Q: The target is 6-carboxy-5,6,7,8-tetrahydropterin synthase from Ruminiclostridium.

Target sequence: MFEGFKLKYRLNAKHSLSNDAKNIHPHTFEISLLFEQLQLEKKVDLYSIDRIIENFLLLYQNKYLNDISPFNQLEPSIENMGNVFYEEFKVILHNEQLNLIQLEISETPLRVYLVSDRLMFSSIKLK

Starting minibinder: EKIVKARLRLLEDDDDDYLPAVAYIVRDANGNITRARILVIEDDDKTVYAFLWATARDIEDDEIVPATAFVRNKKTGEYRRVPAKVRLDLED

Predicted complex (target, then binder):
């Protein structure tokens, strides 16, 4: 019934959290993007999409996130990173005729932060 | 999420142009804008996205607020971060 793509990316970056700005934490974050086509009859060029996403991530790669917008104003916690990247990739993918359904971000495989705007997450109507 | 008209000015060089844009805004329960996605409508050479992250501040109609823009060169595919100013048209 659902047909879509899930692409995964790594972001190597550093951040400092909360009241401990002097402890810089390097991480390899894993970012997963689940998206669908807005126009089902069109072929999706996954190689082109992959380049678009990777080129955007270069703005954050190997950076101290606390020094760059928006994380110079917004603590780069995993939750805030997820919310920011969701919004950024939502509009980027929409410009490519794709609908971002869900973003996942983790710094360990045991804990994953998830952002989605599916009706089920924002307004659940059961049965 | 509500869609409003917007205008975006990139703060690079002496460029004074405000670009027509669409903003997708989200408000909290108190009516304060918490975030906005901004997409400049059309340009032949570049794609411009901007984002506004507010932390509990009333943004007034036609108020000029700072934002961060991301500019993609369509020829090279490269992105750059550009400081920007955004004006939201919050009245219908």
């Amino acid at each position: 019934m659902f047909e879509g793509f899930k692409l995964k990316y790594r972001l190597n970056a550093k951040h400092s959290l909360s009241n401990d700005a002097k402890n810089i934490h390097p991480h390899t974050f894993e970012i997963s993007l689940l998206f669908e086509q807005l126009q089902l009859e069109k072929k999706v060029d996954l190689y082109s999409i992959d380049r678009i996403i990777e080129n955007f991530l270069l703005l954050y790669q190997n950076k101290y996130l606390n020094d760059i917008s928006p994380f110079n104003q917004l603590e780069p916690s995993i939750e805030n990173m997820g919310n920011v990247f969701y919004e950024e990739f939502k509009v980027i993918l929409h410009n490519e005729q794709l609908n971002l359904i869900q973003l996942e971000i983790s710094e360990t495989p045991l804990r994953v932060y998830l952002v989605s705007d599916r009706l089920m997450f924002s307004s659940i109507k059961l049965k | 999420e509500k869609i409003v008209k917007a205008r975006l000015r990139l703060l690079e060089d002496d460029d004074d142009d405000y670009l027509p844009a669409v903003a997708y805004i989200v408000r909290d329960a108190n009516g304060n804008i918490t975030r906005a996605r901004i997409l400049v409508i059309e340009d032949d050479d570049k794609t411009v996205y901007a984002f506004l992250w507010a932390t509990a501040r009333d943004i007034e109609d036609d108020e000029i607020v700072p934002a961060t823009a991301f500019v993609r060169n369509k020829k090279t595919g490269e992105y750059r971060r550009v400081p920007a100013k955004v004006r939201l048209d919050l009245e219908d």

All structures and binding outcomes here are computed, not measured.

In the binder, F51 touches target E88 and V91, and T68 hydrogen-bonds to target S69. Do F51→L and T68→K make it stick better?

A: No, predicted binding stays roughly where it was, so the start remains the parent. L51 meets target E87 and E88, while K68 reaches P70 and hydrogen-bonds to Q73. The new contacts may offset those lost.

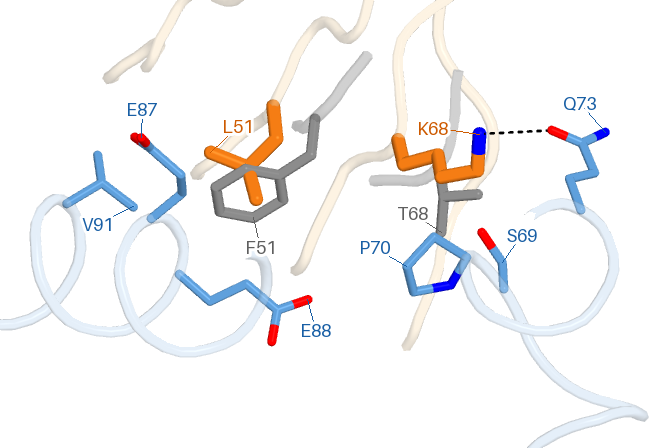
F51→L and T68→K near target S69, P70, Q73, E87, E88 and V91, with old side chains gray, new ones orange and target residues blue. Dashes in these pictures mark polar contacts in a single prediction; the description keeps to bonds found in a majority of the models.

Q: Binder R35 forms a salt bridge with target E87. Is R35→Y, together with F51→A, likely to strengthen binding?

A: No, it probably weakens it greatly. Y35 hydrogen-bonds to target E87 but lacks the charge, and A51 makes no lasting contact. Either loss could be responsible.

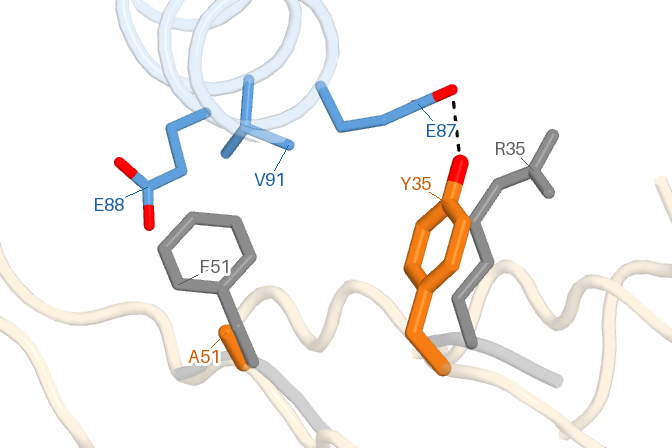
R35→Y and F51→A beside target E87, E88 and V91.

Q: Binder Y49 touches target V91 and I92 and hydrogen-bonds to N95; W53 covers target P70, V84 and E87. How do Y49→R and W53→Y affect recognition?

A: Predicted recognition suffers badly, and the mutant cannot be placed reliably on the target. A charge beside those hydrophobic residues is a plausible cause, though the substitutions are not separated.

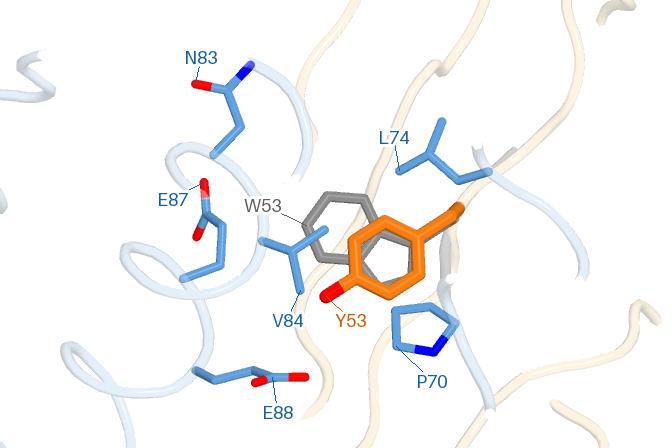
W53→Y near target P70, V84, E87 and E88.

Q: Binder Y79 lies against target N55, F56 and L59. Are Y49→F and Y79→F predicted to strengthen or weaken binding?

A: They are predicted to strengthen it, and this mutant becomes the parent. F49 gives up target N95 but gains F56, and F79 adds I52. Removing the hydroxyls probably suits this greasy helical surface, though neither substitution can be credited alone.

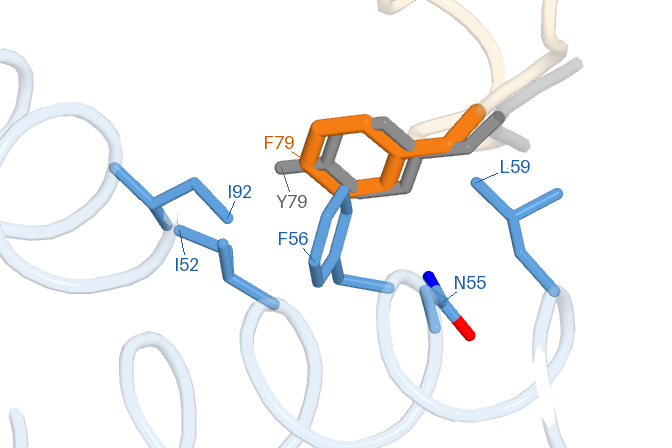
Y79→F among target I52, N55, F56, L59 and I92.

Q: Binder F51 now touches target E87, E88 and V91. R81 hydrogen-bonds to the backbone of target L59 and touches I68. Does the mutant with F51→Y and R81→W outdo the parent?

A: No, it is predicted to be a far poorer binder. Y51 shifts to target V84 and E88, and W81 rests on L59 and Y60 without the backbone bond. That loss or the added bulk may explain it.

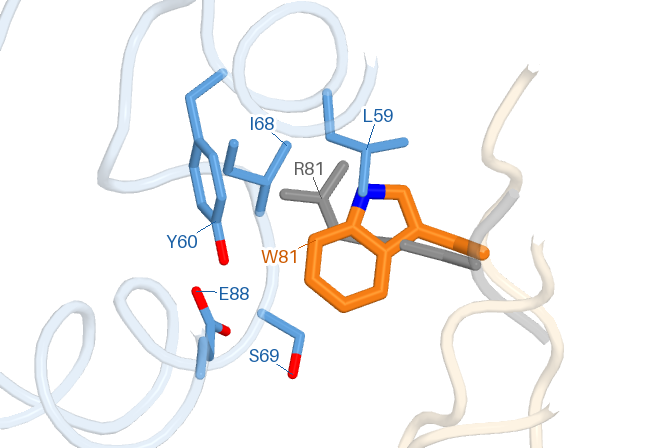
R81→W near target L59, Y60, I68 and S69.

Q: At the same positions, do F51→L and R81→K reduce affinity?

A: Yes, predicted affinity decreases. K81 hydrogen-bonds to target Y60 and the S69 backbone instead of L59, and binder T68 loses S69. Since L51 was tolerated earlier, suspicion falls on the lysine, although the backgrounds differ.

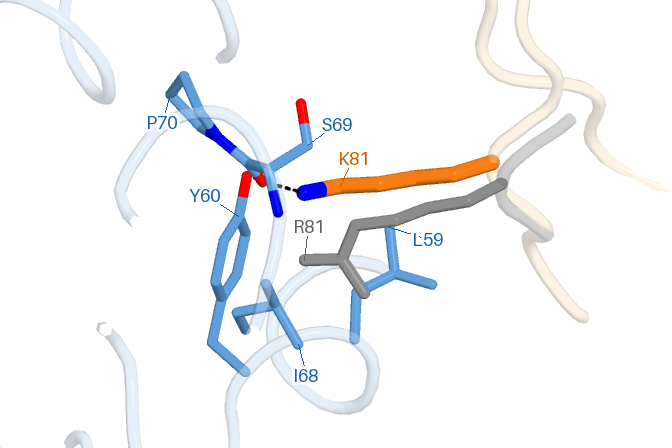
R81→K near target L59, Y60, I68 and S69.

Q: Binder R37 and R72 form salt bridges with target E87 and E96, respectively. Do R37→Y and R72→Q make it stick better?

A: No, predicted binding gets worse. Y37 hydrogen-bonds to target E87 and reaches I124, while Q72 only grazes I52. Neutral side chains appear to be poor replacements for at least one of these charges.

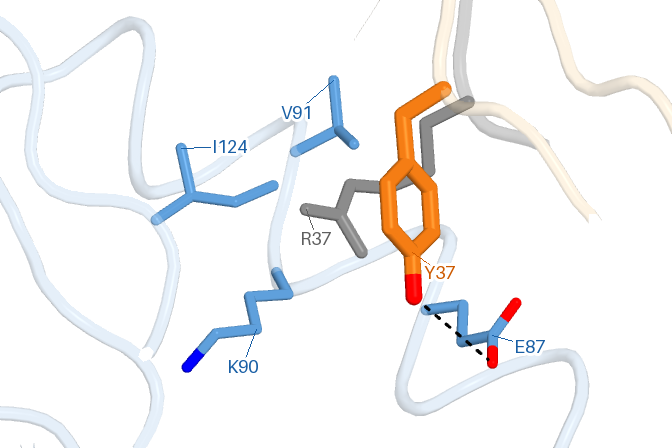
R37→Y near target E87, K90, V91 and I124.

Q: Binder F70 and F79 both lie against target F56 and L59. Are F70→R and F79→K likely to strengthen binding?

A: No, they probably weaken it severely, and no convincing bound arrangement emerges. Burying charges against this hydrophobic patch would likely be costly.

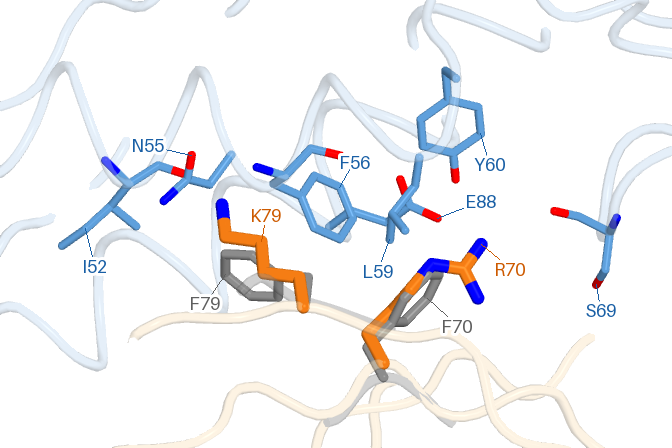
F70→R and F79→K laid onto the parent's pose, near target I52, N55, F56 and L59.

Q: Binder W53 covers target P70, V84 and E87, and R72 touches I52 as well as E96. How do W53→Y and R72→V affect recognition?

A: Predicted recognition suffers. Y53 keeps target P70 and V84 and hydrogen-bonds to E88, but V72 has no stable contact. Losing the E96 salt bridge may be the larger cost.

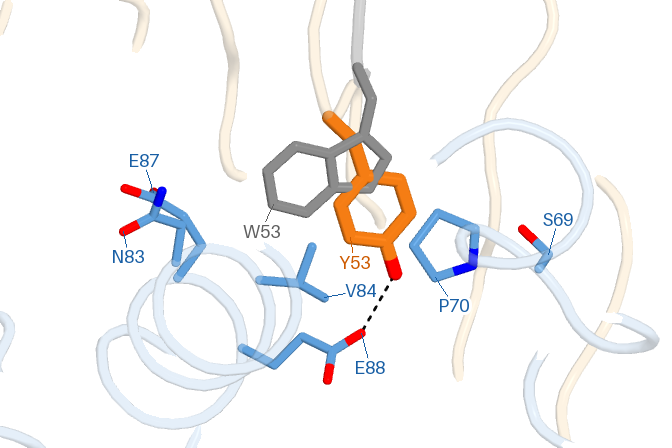
W53→Y near target P70, V84, E87 and E88.

Q: Binder T47 only brushes target N95, and F70 touches F56, L59 and E88. Are T47→S and F70→I predicted to strengthen or weaken binding?

A: Neither; predicted binding stays about the same, and the parent stands. S47 remains marginal, while I70 keeps target F56 and L59. This suggests position 70 needs hydrophobicity more than a ring.

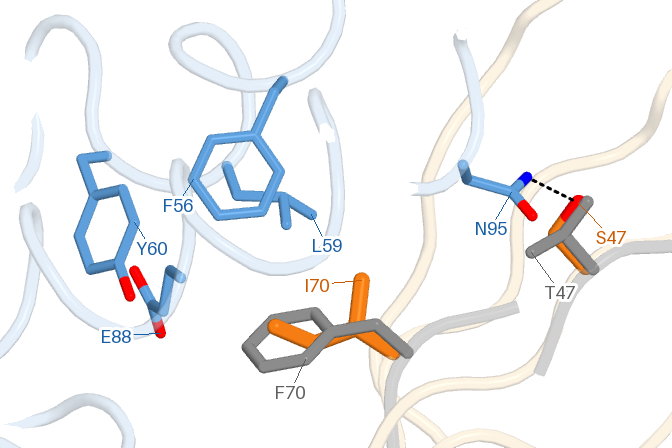
F70→I and T47→S near target F56, L59, E88 and N95.

Q: Binder R37 pairs with target E87, and G77 hydrogen-bonds through its backbone to target N55. Do R37→F and G77→Y give a better binder than the parent?

A: No, a poorer one is predicted. Y77 keeps the backbone bond and adds target S48, R51 and I52, but F37 cannot form the salt bridge. That loss may outweigh the extra packing.

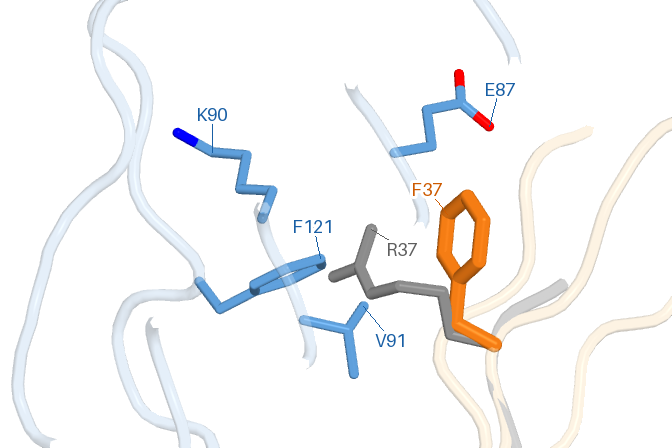
R37→F near target E87, K90 and V91.

Q: Binder F79 spans target I52, N55, F56 and L59. Does F79→G, combined with W53→Y, reduce affinity?

A: Yes, predicted affinity falls sharply, with no dependable placement on the target. Glycine removes a central hydrophobic side chain and may also destabilise the binder's strand.

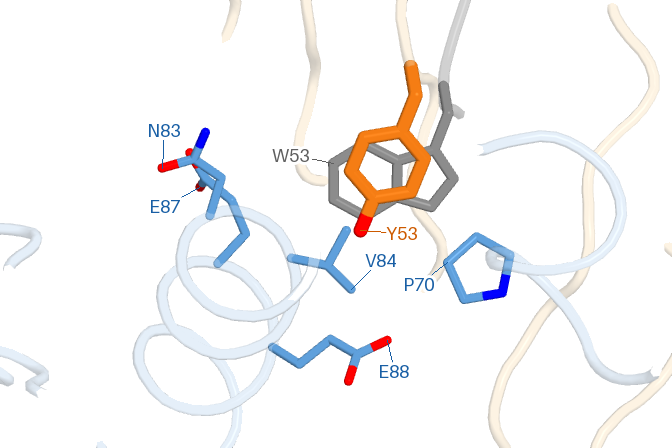
W53→Y near target P70, V84, E87 and E88.

Q: Binder F51 sits by target E87, E88 and V91, and R72 pairs with E96. Do F51→R and R72→I make it stick better?

A: No, predicted binding is much worse, and the complex is too uncertain for its contacts to be read. Despite the nearby glutamates, arginine may fit poorly at 51, and isoleucine cannot pair with target E96.

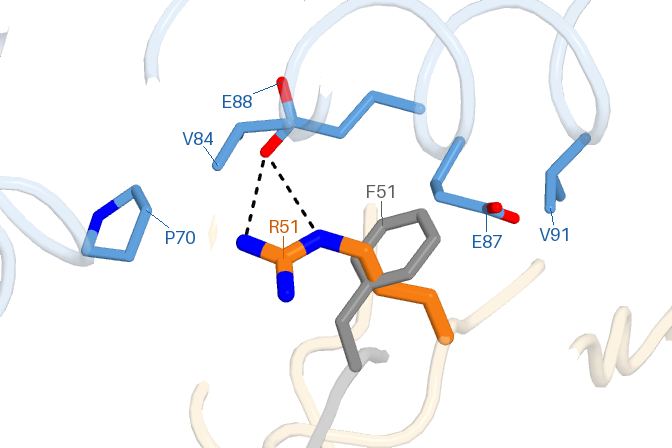
F51→R near target V84, E87, E88 and V91.

Q: Binder T47 skims target N95, and G77 offers only its backbone to N55. Are T47→F and G77→D likely to strengthen binding?

A: Yes, likely, and this mutant becomes the parent. F47 lies against target V91 and N95. D77 keeps the backbone bond, touches target I52 and forms a salt bridge with target R51. Both seem to use previously unfilled surface, so either could account for the gain.

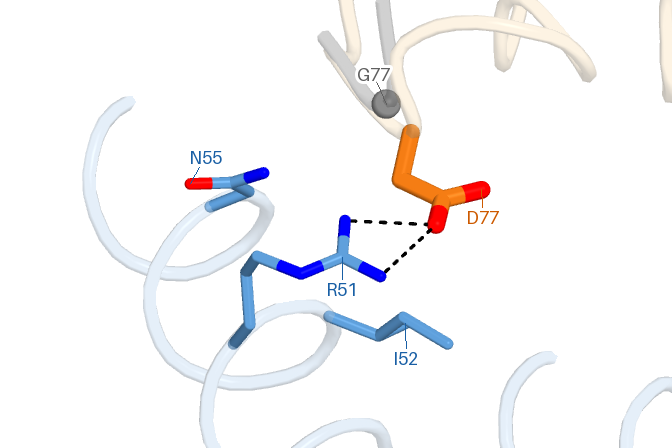
G77→D beside target R51, I52 and N55.

Q: Binder F51 still touches target E87, E88 and V91, while I59 sits in a loop without steady target contact. How do F51→I and I59→V affect recognition?

A: Predicted recognition is essentially the same, so the parent stays. I51 keeps the target glutamates but loses V91, and V59 stays clear of the target. Binder F49 picks up target F56 and E88, perhaps compensating.

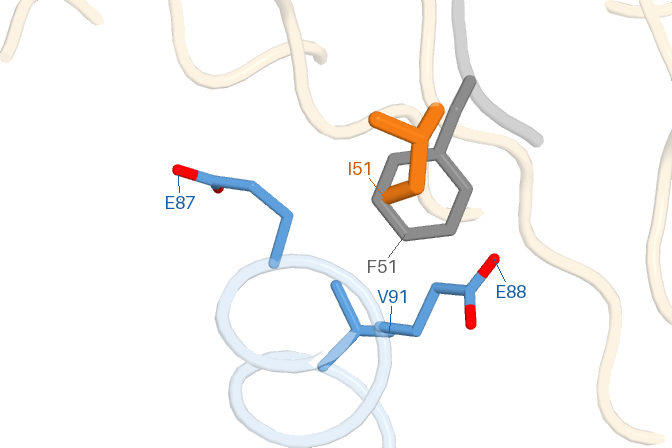
F51→I beside target E87, E88 and V91.

Q: Binder I33 is another loop residue away from the interface. Is I33→V with F51→I predicted to strengthen or weaken binding?

A: Neither; predicted binding holds, and the parent is kept. V33 stays off the target and I51 touches only E87. A smaller hydrophobic residue again seems sufficient at 51.

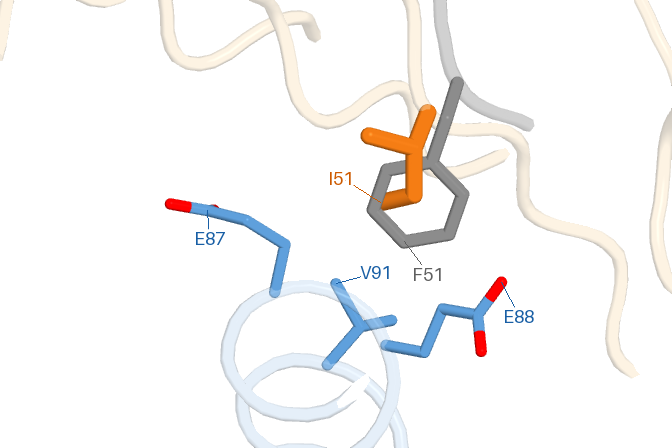
F51→I beside target E87, E88 and V91.

Q: Binder D77 pairs with target R51, and W53 covers P70, V84 and E87. Do W53→Y and D77→L give a better binder than the parent?

A: No, they are predicted to be on par, and the parent stays. Y53 again hydrogen-bonds to target E88. L77 loses the salt bridge but keeps the packing and the N55 backbone bond. The charge at 77 may thus be dispensable, and the earlier declines with Y53 probably owe more to its partners.

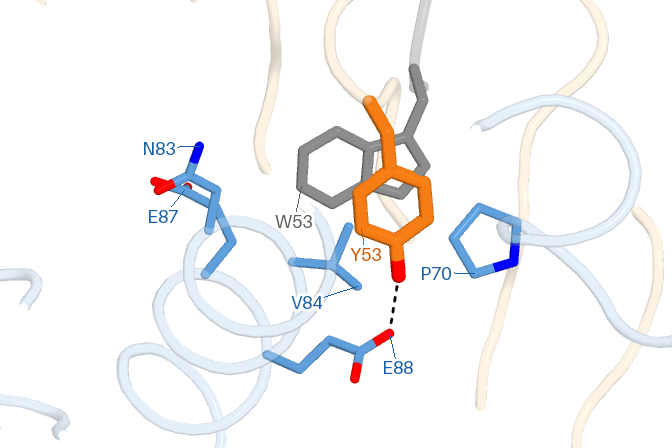
W53→Y near target P70, V84, E87 and E88.

Q: Binder F51 touches target E87, E88 and V91, and R81 bonds to the L59 backbone. Do F51→W and R81→Y reduce affinity?

A: Yes, predicted affinity drops steeply. W51 loses target V91, and Y81 touches L59 and I68 without the hydrogen bond. This resembles the earlier aromatic pair here, and again the blame cannot be divided.

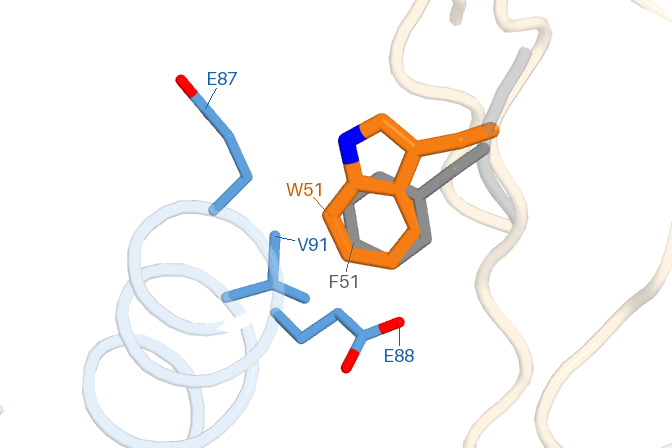
F51→W beside target E87, E88 and V91.

Q: Which design comes out best, and what does this target want?

A: The best predicted binder carries T47→F, Y49→F, G77→D and Y79→F: EKIVKARLRLLEDDDDDYLPAVAYIVRDANGNITRARILVIEDDDKFVFAFLWATARDIEDDEIVPATAFVRNKKTDEFRRVPAKVRLDLED

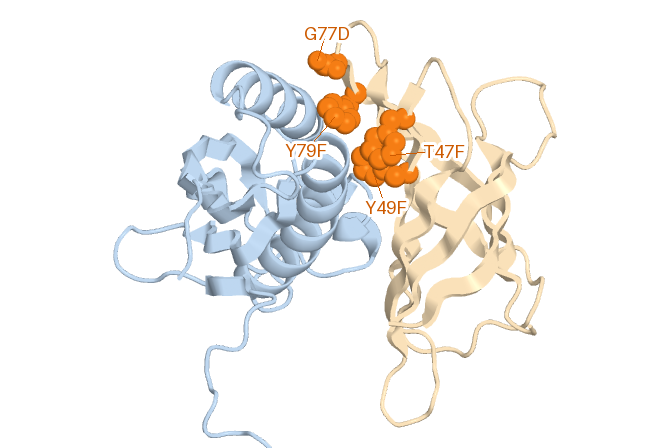
The final complex, with the target pale blue, the binder pale orange and side chains that differ from the start as orange spheres.

The predictions favor a hydrophobic strand face against the target's helices. Binder F47 and F49 cover the area around target V91 and I92, while F70 and F79 cover F56 and L59. Position 51 accepts phenylalanine, isoleucine and probably leucine, 70 accepts isoleucine, and 53 takes tryptophan or tyrosine against target P70 and V84.

Around that face, they favor arginines: binder R35 and R37 for target E87, R72 for E96, and R81 for the L59 backbone. At 77, aspartate or leucine can touch target R51 and I52 while the backbone bonds to N55.

They argue against charges at binder 49, 51, 70 or 79, very small residues at 51 or 79, larger rings at 51, and replacing those arginines. Because the substitutions come in pairs, each single-position preference remains an inference.